# Designing a minibinder against a BolA family transcriptional regulator

The target is a bacterial BolA family transcriptional regulator, or one domain of it: MYREPRGSVTRAGVNPEEMQKRIETAIPGASARVEGADRHFSAVVVAPAFEGRTRVEQHQMIYALFREEMASEEVHALALRTCTPAEREKETQNVAGHP

The starting design is a 93-residue minibinder: SKIKRLKKRVKKYKKKAKKLEKEAAKAGKKPDEDPEIANELINLALPIRYQTVDIPELQKSLSPEEIEKFKPPKAAKGVLKYLEFVEKLLKKQ

This is the structural model for those sequences.
């Protein structure tokens, strides 16, 4: 039963749903999945805007959206995974082919 | 204080970065050649960047050469040295 729903309660102004909205609003075409609670979050972000950018640049695009919350530590930890839609599609196909 | 908390965090992240580089080396890879390891290393560096860049004491203490070192790493291979540099800056405070 490790997969029980998170019992987290949203903090004012910082929670997975609001973080997802901020990312998807600010980065054109982005699809974000954010999880976490208690100022510790992780996100998987897929966006065409990441094409041609380094991994560091991609992460900076997201961290810039939360600069104040990072400084105040309302976002204490934000672990990111970023990829383009093509990279995400290739991962899905490779996972199915790699048992 | 904020600086004291950041010193502890950077020390912890430095240890994690060393382990990640060793993991890549065991597989015969440089850090940037393993996408998962590269991602984890960058996840150690950029939070530290965004938690330290606005601290006035650190900004005022930088020599011209150190200004370049305080910029975020461009790739995973630079993360450990970046964390070492930031730790050194924090210890001066």
């Amino acid at each position: 039963m490790y997969r029980e729903p998170r019992g987290s309660v949203t903090r004012a102004g910082v929670n997975p749903e609001e973080m997802q909205k901020r990312i998807e609003t600010a980065i054109p075409g982005a699809s974000a999945r954010v999880e976490g609670a208690d100022r510790h979050f992780s996100a998987v972000v897929v966006a065409p805007a990441f094409e041609g950018r380094t991994r560091v640049e991609q992460h900076q695009m997201i961290y810039a959206l939360f600069r104040e919350e990072m400084a105040s530590e309302e976002v204490h930890a934000l672990a990111l995974r970023t990829c383009t839609p093509a990279e995400r599609e290739k991962e899905t196909q490779n996972v199915a082919g790699h048992p | 204080s904020k600086i004291k908390r950041l010193k502890k965090r950077v020390k912890k992240y430095k240890k994690k970065a060393k382990k990640l580089e060793k993991e890549a080396a065991k597989a015969g890879k440089k850090p940037d050649e393993d996408p998962e390891i590269a991602n984890e290393l960058i996840n150690l560096a950029l939070p530290i960047r965004y938690q330290t860049v606005d601290i006035p004491e650190l900004q005022k203490s930088l020599s011209p050469e150190e200004i370049e070192k305080f910029k975020p790493p461009k790739a995973a291979k630079g993360v450990l040295k970046y964390l070492e540099f930031v730790e050194k800056l924090l210890k001066k405070q």

The site on the target combines a helical face (including Arg55, Val56, His59, Gln60, Tyr63, Arg67 and Met70), loop residues such as Glu73 and His76, and a strand from Ala77 to Arg81. The binder lays helix 2 across this surface, while helix 1 reaches the target's Ala71, Glu73 and His76.

All structures and binding effects here are predicted by computation, not measured in a laboratory. Each round alters the current lead, the best design so far, and is judged against it.

## Round 1: R9L/E36M/K74W

Problem: What happens when charged binder residues in helix 1, helix 2 and a loop all become hydrophobic?

Solution: The result is a large predicted loss. In the starting design, Arg9 and Glu36 form salt bridges with the target's Glu73 and Arg81, while Lys74 grazes its Thr54 and Val56. Losing those bridges may matter, but the variant cannot be placed reliably on the target, and no single change can be blamed.

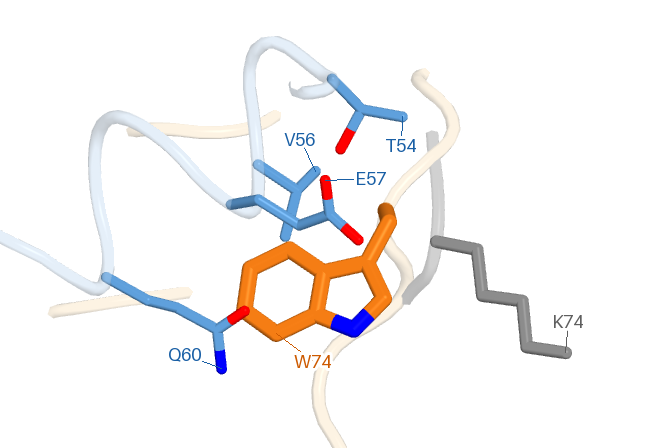
K74W is overlaid on the earlier pose near Thr54, Val56, Glu57 and Gln60, with the old side chain gray, the new one orange and target residues blue. Only one of the repeated predictions is pictured each time, with dashes for its possible hydrogen bonds; the text goes by what most predictions agree on, which may be fewer bonds.

## Round 2: P35D

Problem: How does aspartate compare with proline early in the binder's helix 2?

Solution: It comes out ahead in the prediction. Pro35 only brushes the target's Arg55, whereas Asp35 forms a salt bridge with it. That charge pairing plausibly explains the gain, and P35D joins the current lead.

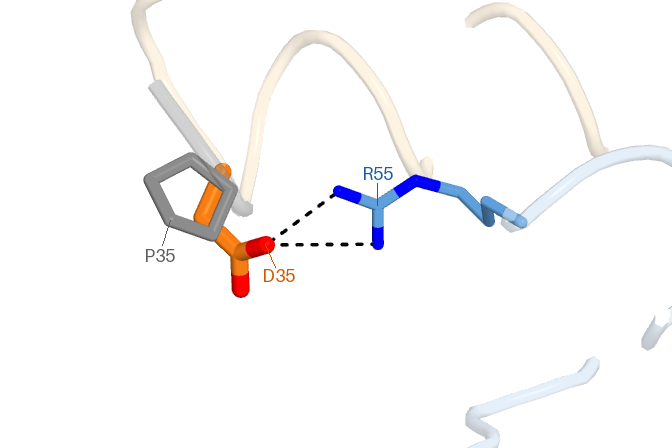
P35D is shown with the target's Arg55.

## Round 3: K2E

Problem: What does reversing a charge at the start of helix 1 do?

Solution: K2E is expected to reduce affinity. Lys2 hydrogen-bonds to the backbone of the target's Ala71, while Glu2 finds no lasting partner. Lysine can donate to a backbone carbonyl and charged glutamate cannot, which may account for the loss.

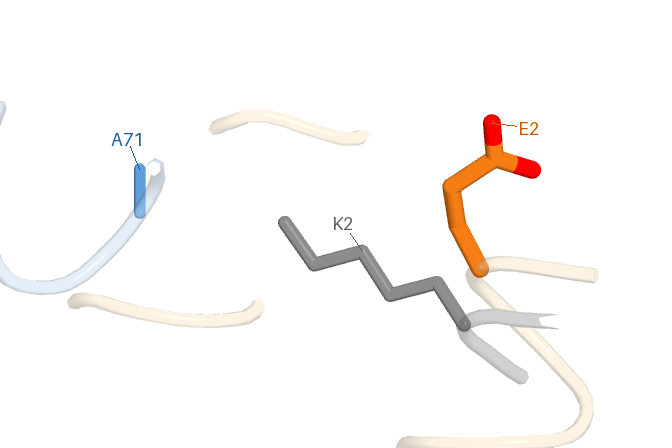
K2E appears beside the target's Ala71.

## Round 4: I42Q

Problem: How does the design respond to a polar glutamine at position 42 of helix 2?

Solution: It ranks far worse. Ile42 rests against the target's Arg55, Val56 and His59. Gln42 loses His59, and the binder's Leu46 also loses contact with the target's Val56. A flexible amide probably fits this patch less well than a compact, branched hydrocarbon.

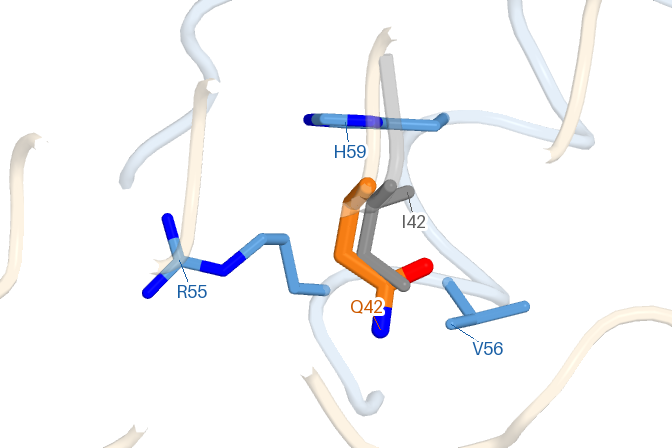
I42Q is shown with the target's Arg55, Val56 and His59.

## Round 5: D54E

Problem: What follows from lengthening the acidic side chain in the loop after helix 2?

Solution: The predicted effect is negative. In the current lead, Asp54 only skims the target's Ala71. Glu54 packs against that residue and forms a salt bridge with the target's Arg67, although the binder's Leu46 slips off the target's Val56. The contacts do not clearly explain the loss, and a new salt bridge evidently need not improve a design.

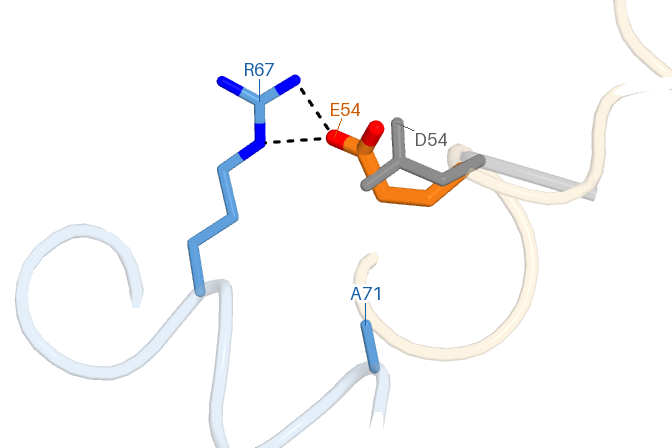
D54E is drawn with the target's Arg67 and Ala71.

## Round 6: L46A

Problem: What is the effect of trimming leucine to alanine in the middle of helix 2?

Solution: A large loss is predicted. Leu46 lies against the target's Val56, His59, Gln60 and Tyr63. Ala46 still touches His59 and Tyr63 and makes a backbone hydrogen bond to Gln60, but no longer reaches Val56. The binder's Asn39 and Gln51 also lose hydrogen bonds, suggesting that leucine's bulk helps seat the whole helix.

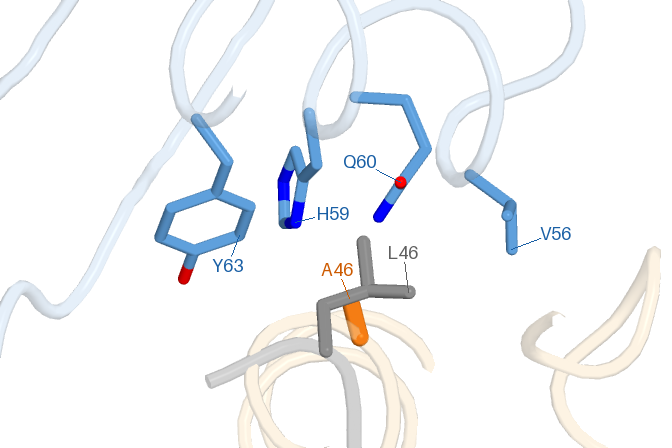
L46A is shown among the target's Val56, His59, Gln60 and Tyr63.

## Round 7: I42F/K74S/A75G

Problem: How does an aromatic ring in helix 2 fare alongside two smaller loop residues?

Solution: The variant falls far behind in the prediction. Phe42 keeps isoleucine's contacts with the target's Arg55 and Val56 but loses His59. In the loop, Ser74 still grazes the target's Val56, while Gly75 gives up alanine's faint contact there. Poor ring fit or a looser loop could each contribute.

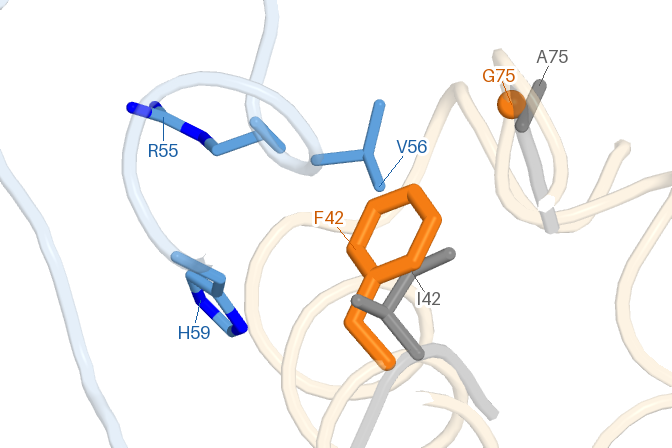
I42F and A75G appear with the target's Arg55, Val56 and His59.

## Round 8: D54Q

Problem: What if the binder's loop position 54 carries a neutral amide?

Solution: D54Q ranks worse. Gln54 packs against the target's Ala71 more fully than Asp54 does, but has no charge to offer the target's Arg67. Since glutamate also fell behind, charge cannot be the whole explanation, and the shorter side chain may simply suit this loop.

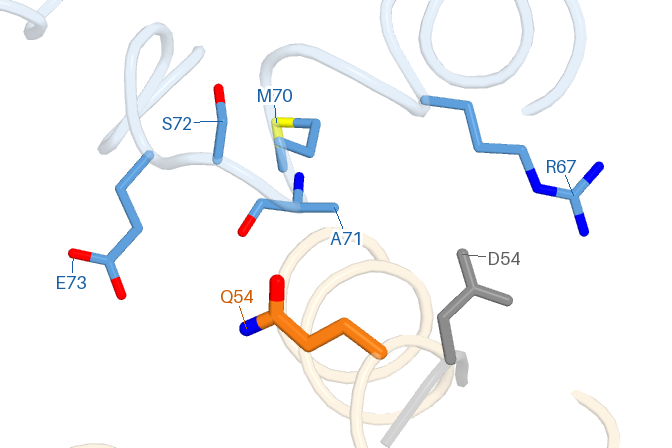
D54Q is shown near the target's Arg67, Met70, Ala71, Ser72 and Glu73.

## Round 9: R9W/D35E/N43F

Problem: What comes of adding an aromatic residue to each of helices 1 and 2 while lengthening the acid at position 35?

Solution: The predicted effect is strongly negative. In the current lead, Arg9 and Asp35 pair with the target's Glu73 and Arg55, and Asn43 touches its Ala79 and hydrogen-bonds to its Leu80 backbone. Phenylalanine's side chain cannot make that bond, but with no dependable model of the complex, the cause stays open.

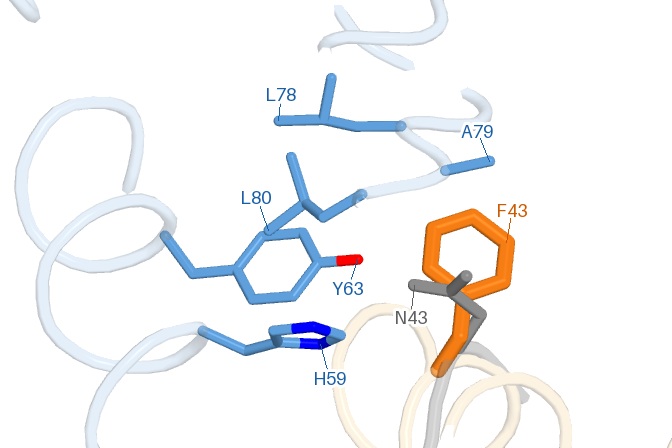
N43F is overlaid on the earlier pose beside the target's His59, Tyr63, Leu78, Ala79 and Leu80.

## Round 10: I55D

Problem: What does exchanging isoleucine for aspartate in the loop after helix 2 do?

Solution: It brings a predicted loss. Neither side chain stays in contact with the target, so the interface offers no explanation. Isoleucine may help support the binder's own fold.

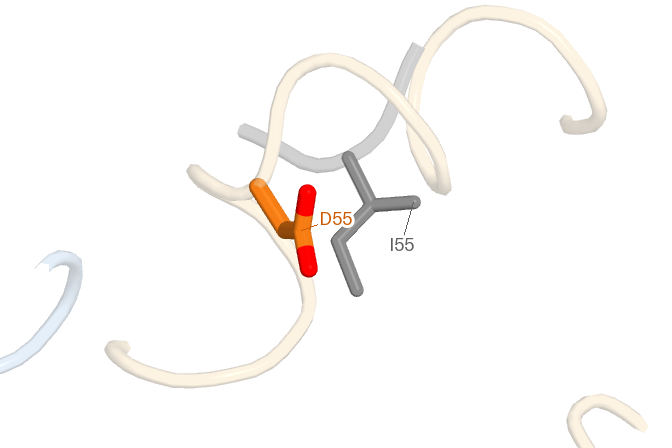
I55D is shown with no target residue close enough to draw.

## Round 11: R5N/D54K/K74R

Problem: How do asparagine in helix 1, a charge reversal at loop position 54 and arginine at loop position 74 act together?

Solution: They are expected to reduce affinity sharply. Asn5 loses the salt bridge that Arg5 makes with the target's Glu73. Lys54 touches the target's Ala71 but brings positive charge near its Arg67, while Arg74, like lysine, only brushes its Thr54 and Val56. The lost bridge and charge repulsion are both plausible causes.

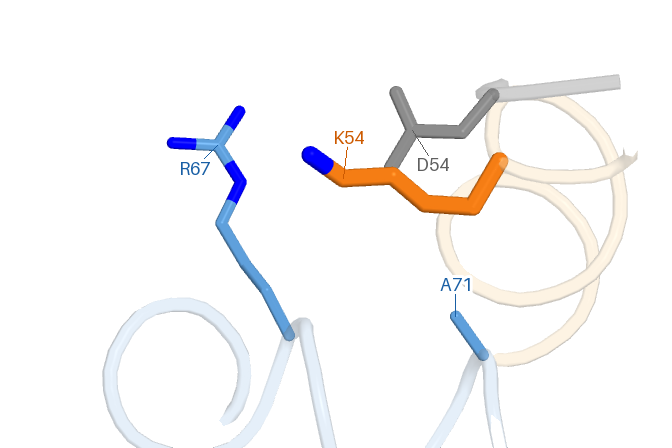
D54K is drawn with the target's Arg67 and Ala71.

## Round 12: I42Y

Problem: How does tyrosine perform at position 42 of helix 2?

Solution: It comes out behind in the prediction, though by less than glutamine did. Like isoleucine, Tyr42 contacts the target's Arg55, Val56 and His59, but the binder's Asn39 stops packing against Arg55. Shape appears to matter even when a residue's partners stay the same.

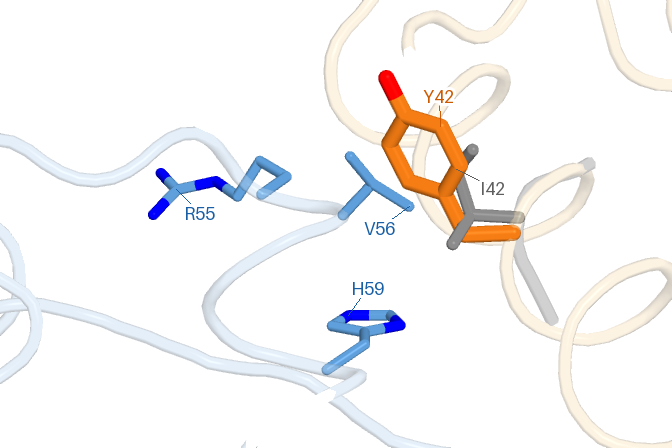
I42Y appears with the target's Arg55, Val56 and His59.

## Round 13: P72Y

Problem: What happens when tyrosine replaces proline at the binder's loop position 72?

Solution: The design ranks far worse. Tyr72 packs against the target's Gln60, which Pro72 only grazes, but the binder's Leu46 loses the target's Val56. The ring may disturb nearby packing, or the loop may depend on proline's rigidity.

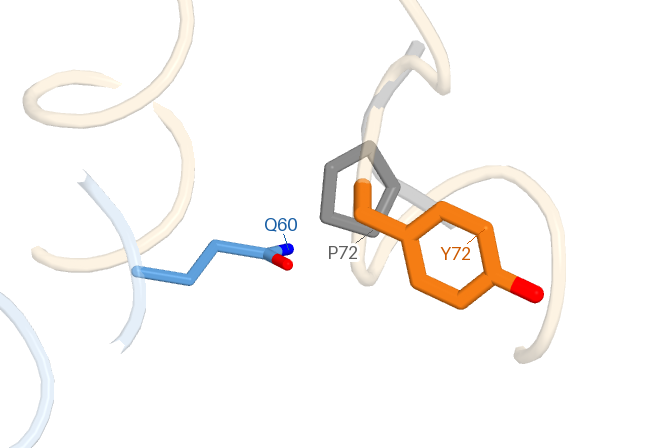
P72Y is shown beside the target's Gln60.

## Round 14: L46E

Problem: What does a negative charge in the middle of helix 2 do?

Solution: L46E gives a large predicted loss. Glu46 hydrogen-bonds to the target's Gln60 and still touches its Tyr63, but gives up leucine's packing on Val56 and His59. Together with the alanine result, this suggests that the position needs both size and nonpolar character.

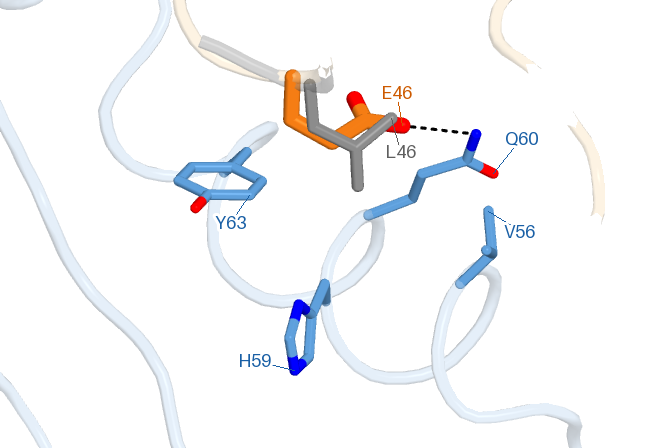
L46E is drawn among the target's Val56, His59, Gln60 and Tyr63.

## Round 15: R9A

Problem: How does the design respond when arginine at position 9 of helix 1 shrinks to alanine?

Solution: The predicted effect is positive, and R9A enters the current lead. Ala9 loses arginine's salt bridge with the target's Glu73, though the binder's Lys2 now packs against that glutamate. The contacts do not readily explain the gain, but this bridge appears dispensable.

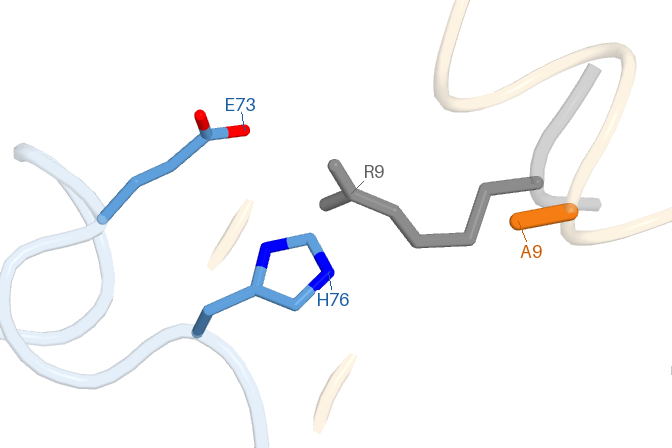
R9A is shown with the target's Glu73 and His76.

## Round 16: A9R/N43D/P47I

Problem: What results from restoring arginine in helix 1 while placing aspartate and isoleucine in helix 2?

Solution: The combination is expected to enhance affinity and becomes the current lead. Arg9 regains its salt bridge with the target's Glu73. Asp43 keeps asparagine's hydrogen bond to the target's Leu80 backbone and adds bonds to its His59 and Tyr63. Where Pro47 touched only Tyr63, Ile47 also reaches the target's Met70 and Ala77.

Richer hydrogen bonding, broader nonpolar packing and the removal of a proline from the helix could all help, but their shares cannot be separated.

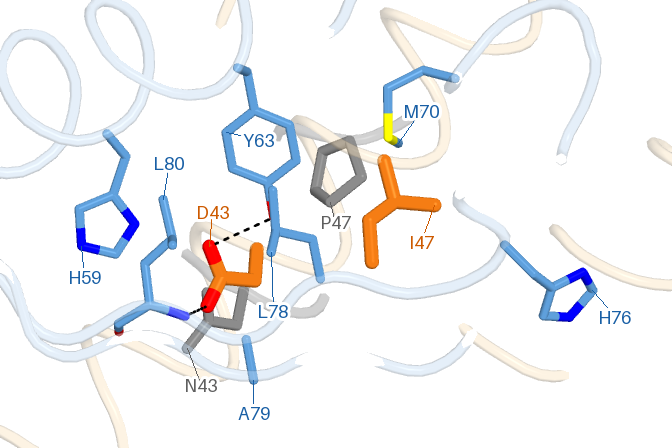
N43D and P47I appear with the target's His59, Tyr63, Met70, His76, Leu78, Ala79 and Leu80.

## Round 17: E36Q/Y50L/D54G

Problem: What follows when two acids are removed and the tyrosine in helix 2 becomes leucine?

Solution: This variant ranks far worse. Gln36 loses a faint contact with the target's Arg81. Leu50 keeps tyrosine's contacts with the target's Tyr63, Arg67 and Met70 but misses Ala64. Gly54 removes the salt bridge to Arg67 that Asp54 makes in the current lead. Thinner packing and lost charge pairing may both contribute.

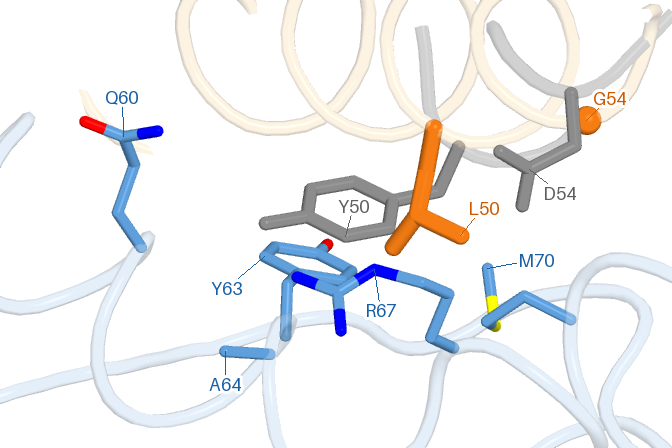
Y50L and D54G are shown with the target's Gln60, Tyr63, Ala64, Arg67 and Met70.

## The final design

The best design comes from round 16 and differs from the start by P35D/N43D/P47I. It ranks far better than the starting design, and its interface is predicted with confidence.

Its sequence is: SKIKRLKKRVKKYKKKAKKLEKEAAKAGKKPDEDDEIANELIDLALIIRYQTVDIPELQKSLSPEEIEKFKPPKAAKGVLKYLEFVEKLLKKQ

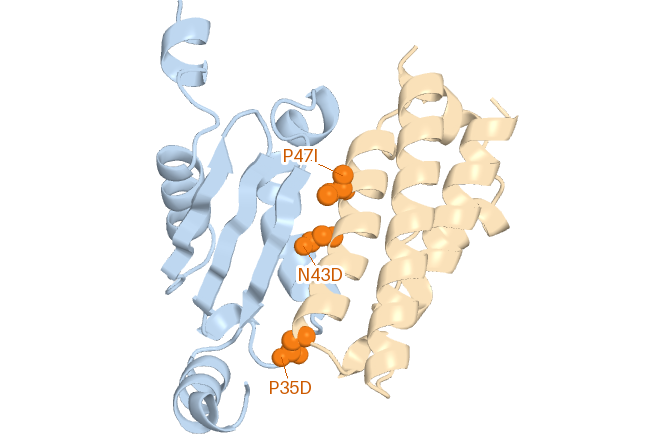
The whole final complex shows the target in pale blue and the binder in pale orange, with side chains that differ from the start as orange spheres.

## What this target wants from a binder

The predictions favor a nonpolar stripe along helix 2, with Ile42 against the target's Arg55, Val56 and His59, and Leu46 against its His59, Gln60 and Tyr63. The binder's Ile47 and Tyr50 extend the stripe over the target's Tyr63 and Met70, although neither was tested alone.

Around that stripe, the predictions favor short acids: Asp35 facing the target's Arg55, Asp54 near its Arg67 and, as part of a combined change, Asp43 bonding to its His59, Tyr63 and Leu80 backbone. In helix 1, they favor Lys2 as a donor to the target's Ala71 backbone. The binder's Arg5 and Arg9 both pair with the target's Glu73, though Arg9 appears optional.

The predictions argue against polar or aromatic replacements for the binder's Ile42, shrinking or charging Leu46, and lengthening Asp54. They also favor keeping its Ile55 and Pro72, even though these loop residues make little or no contact with the target.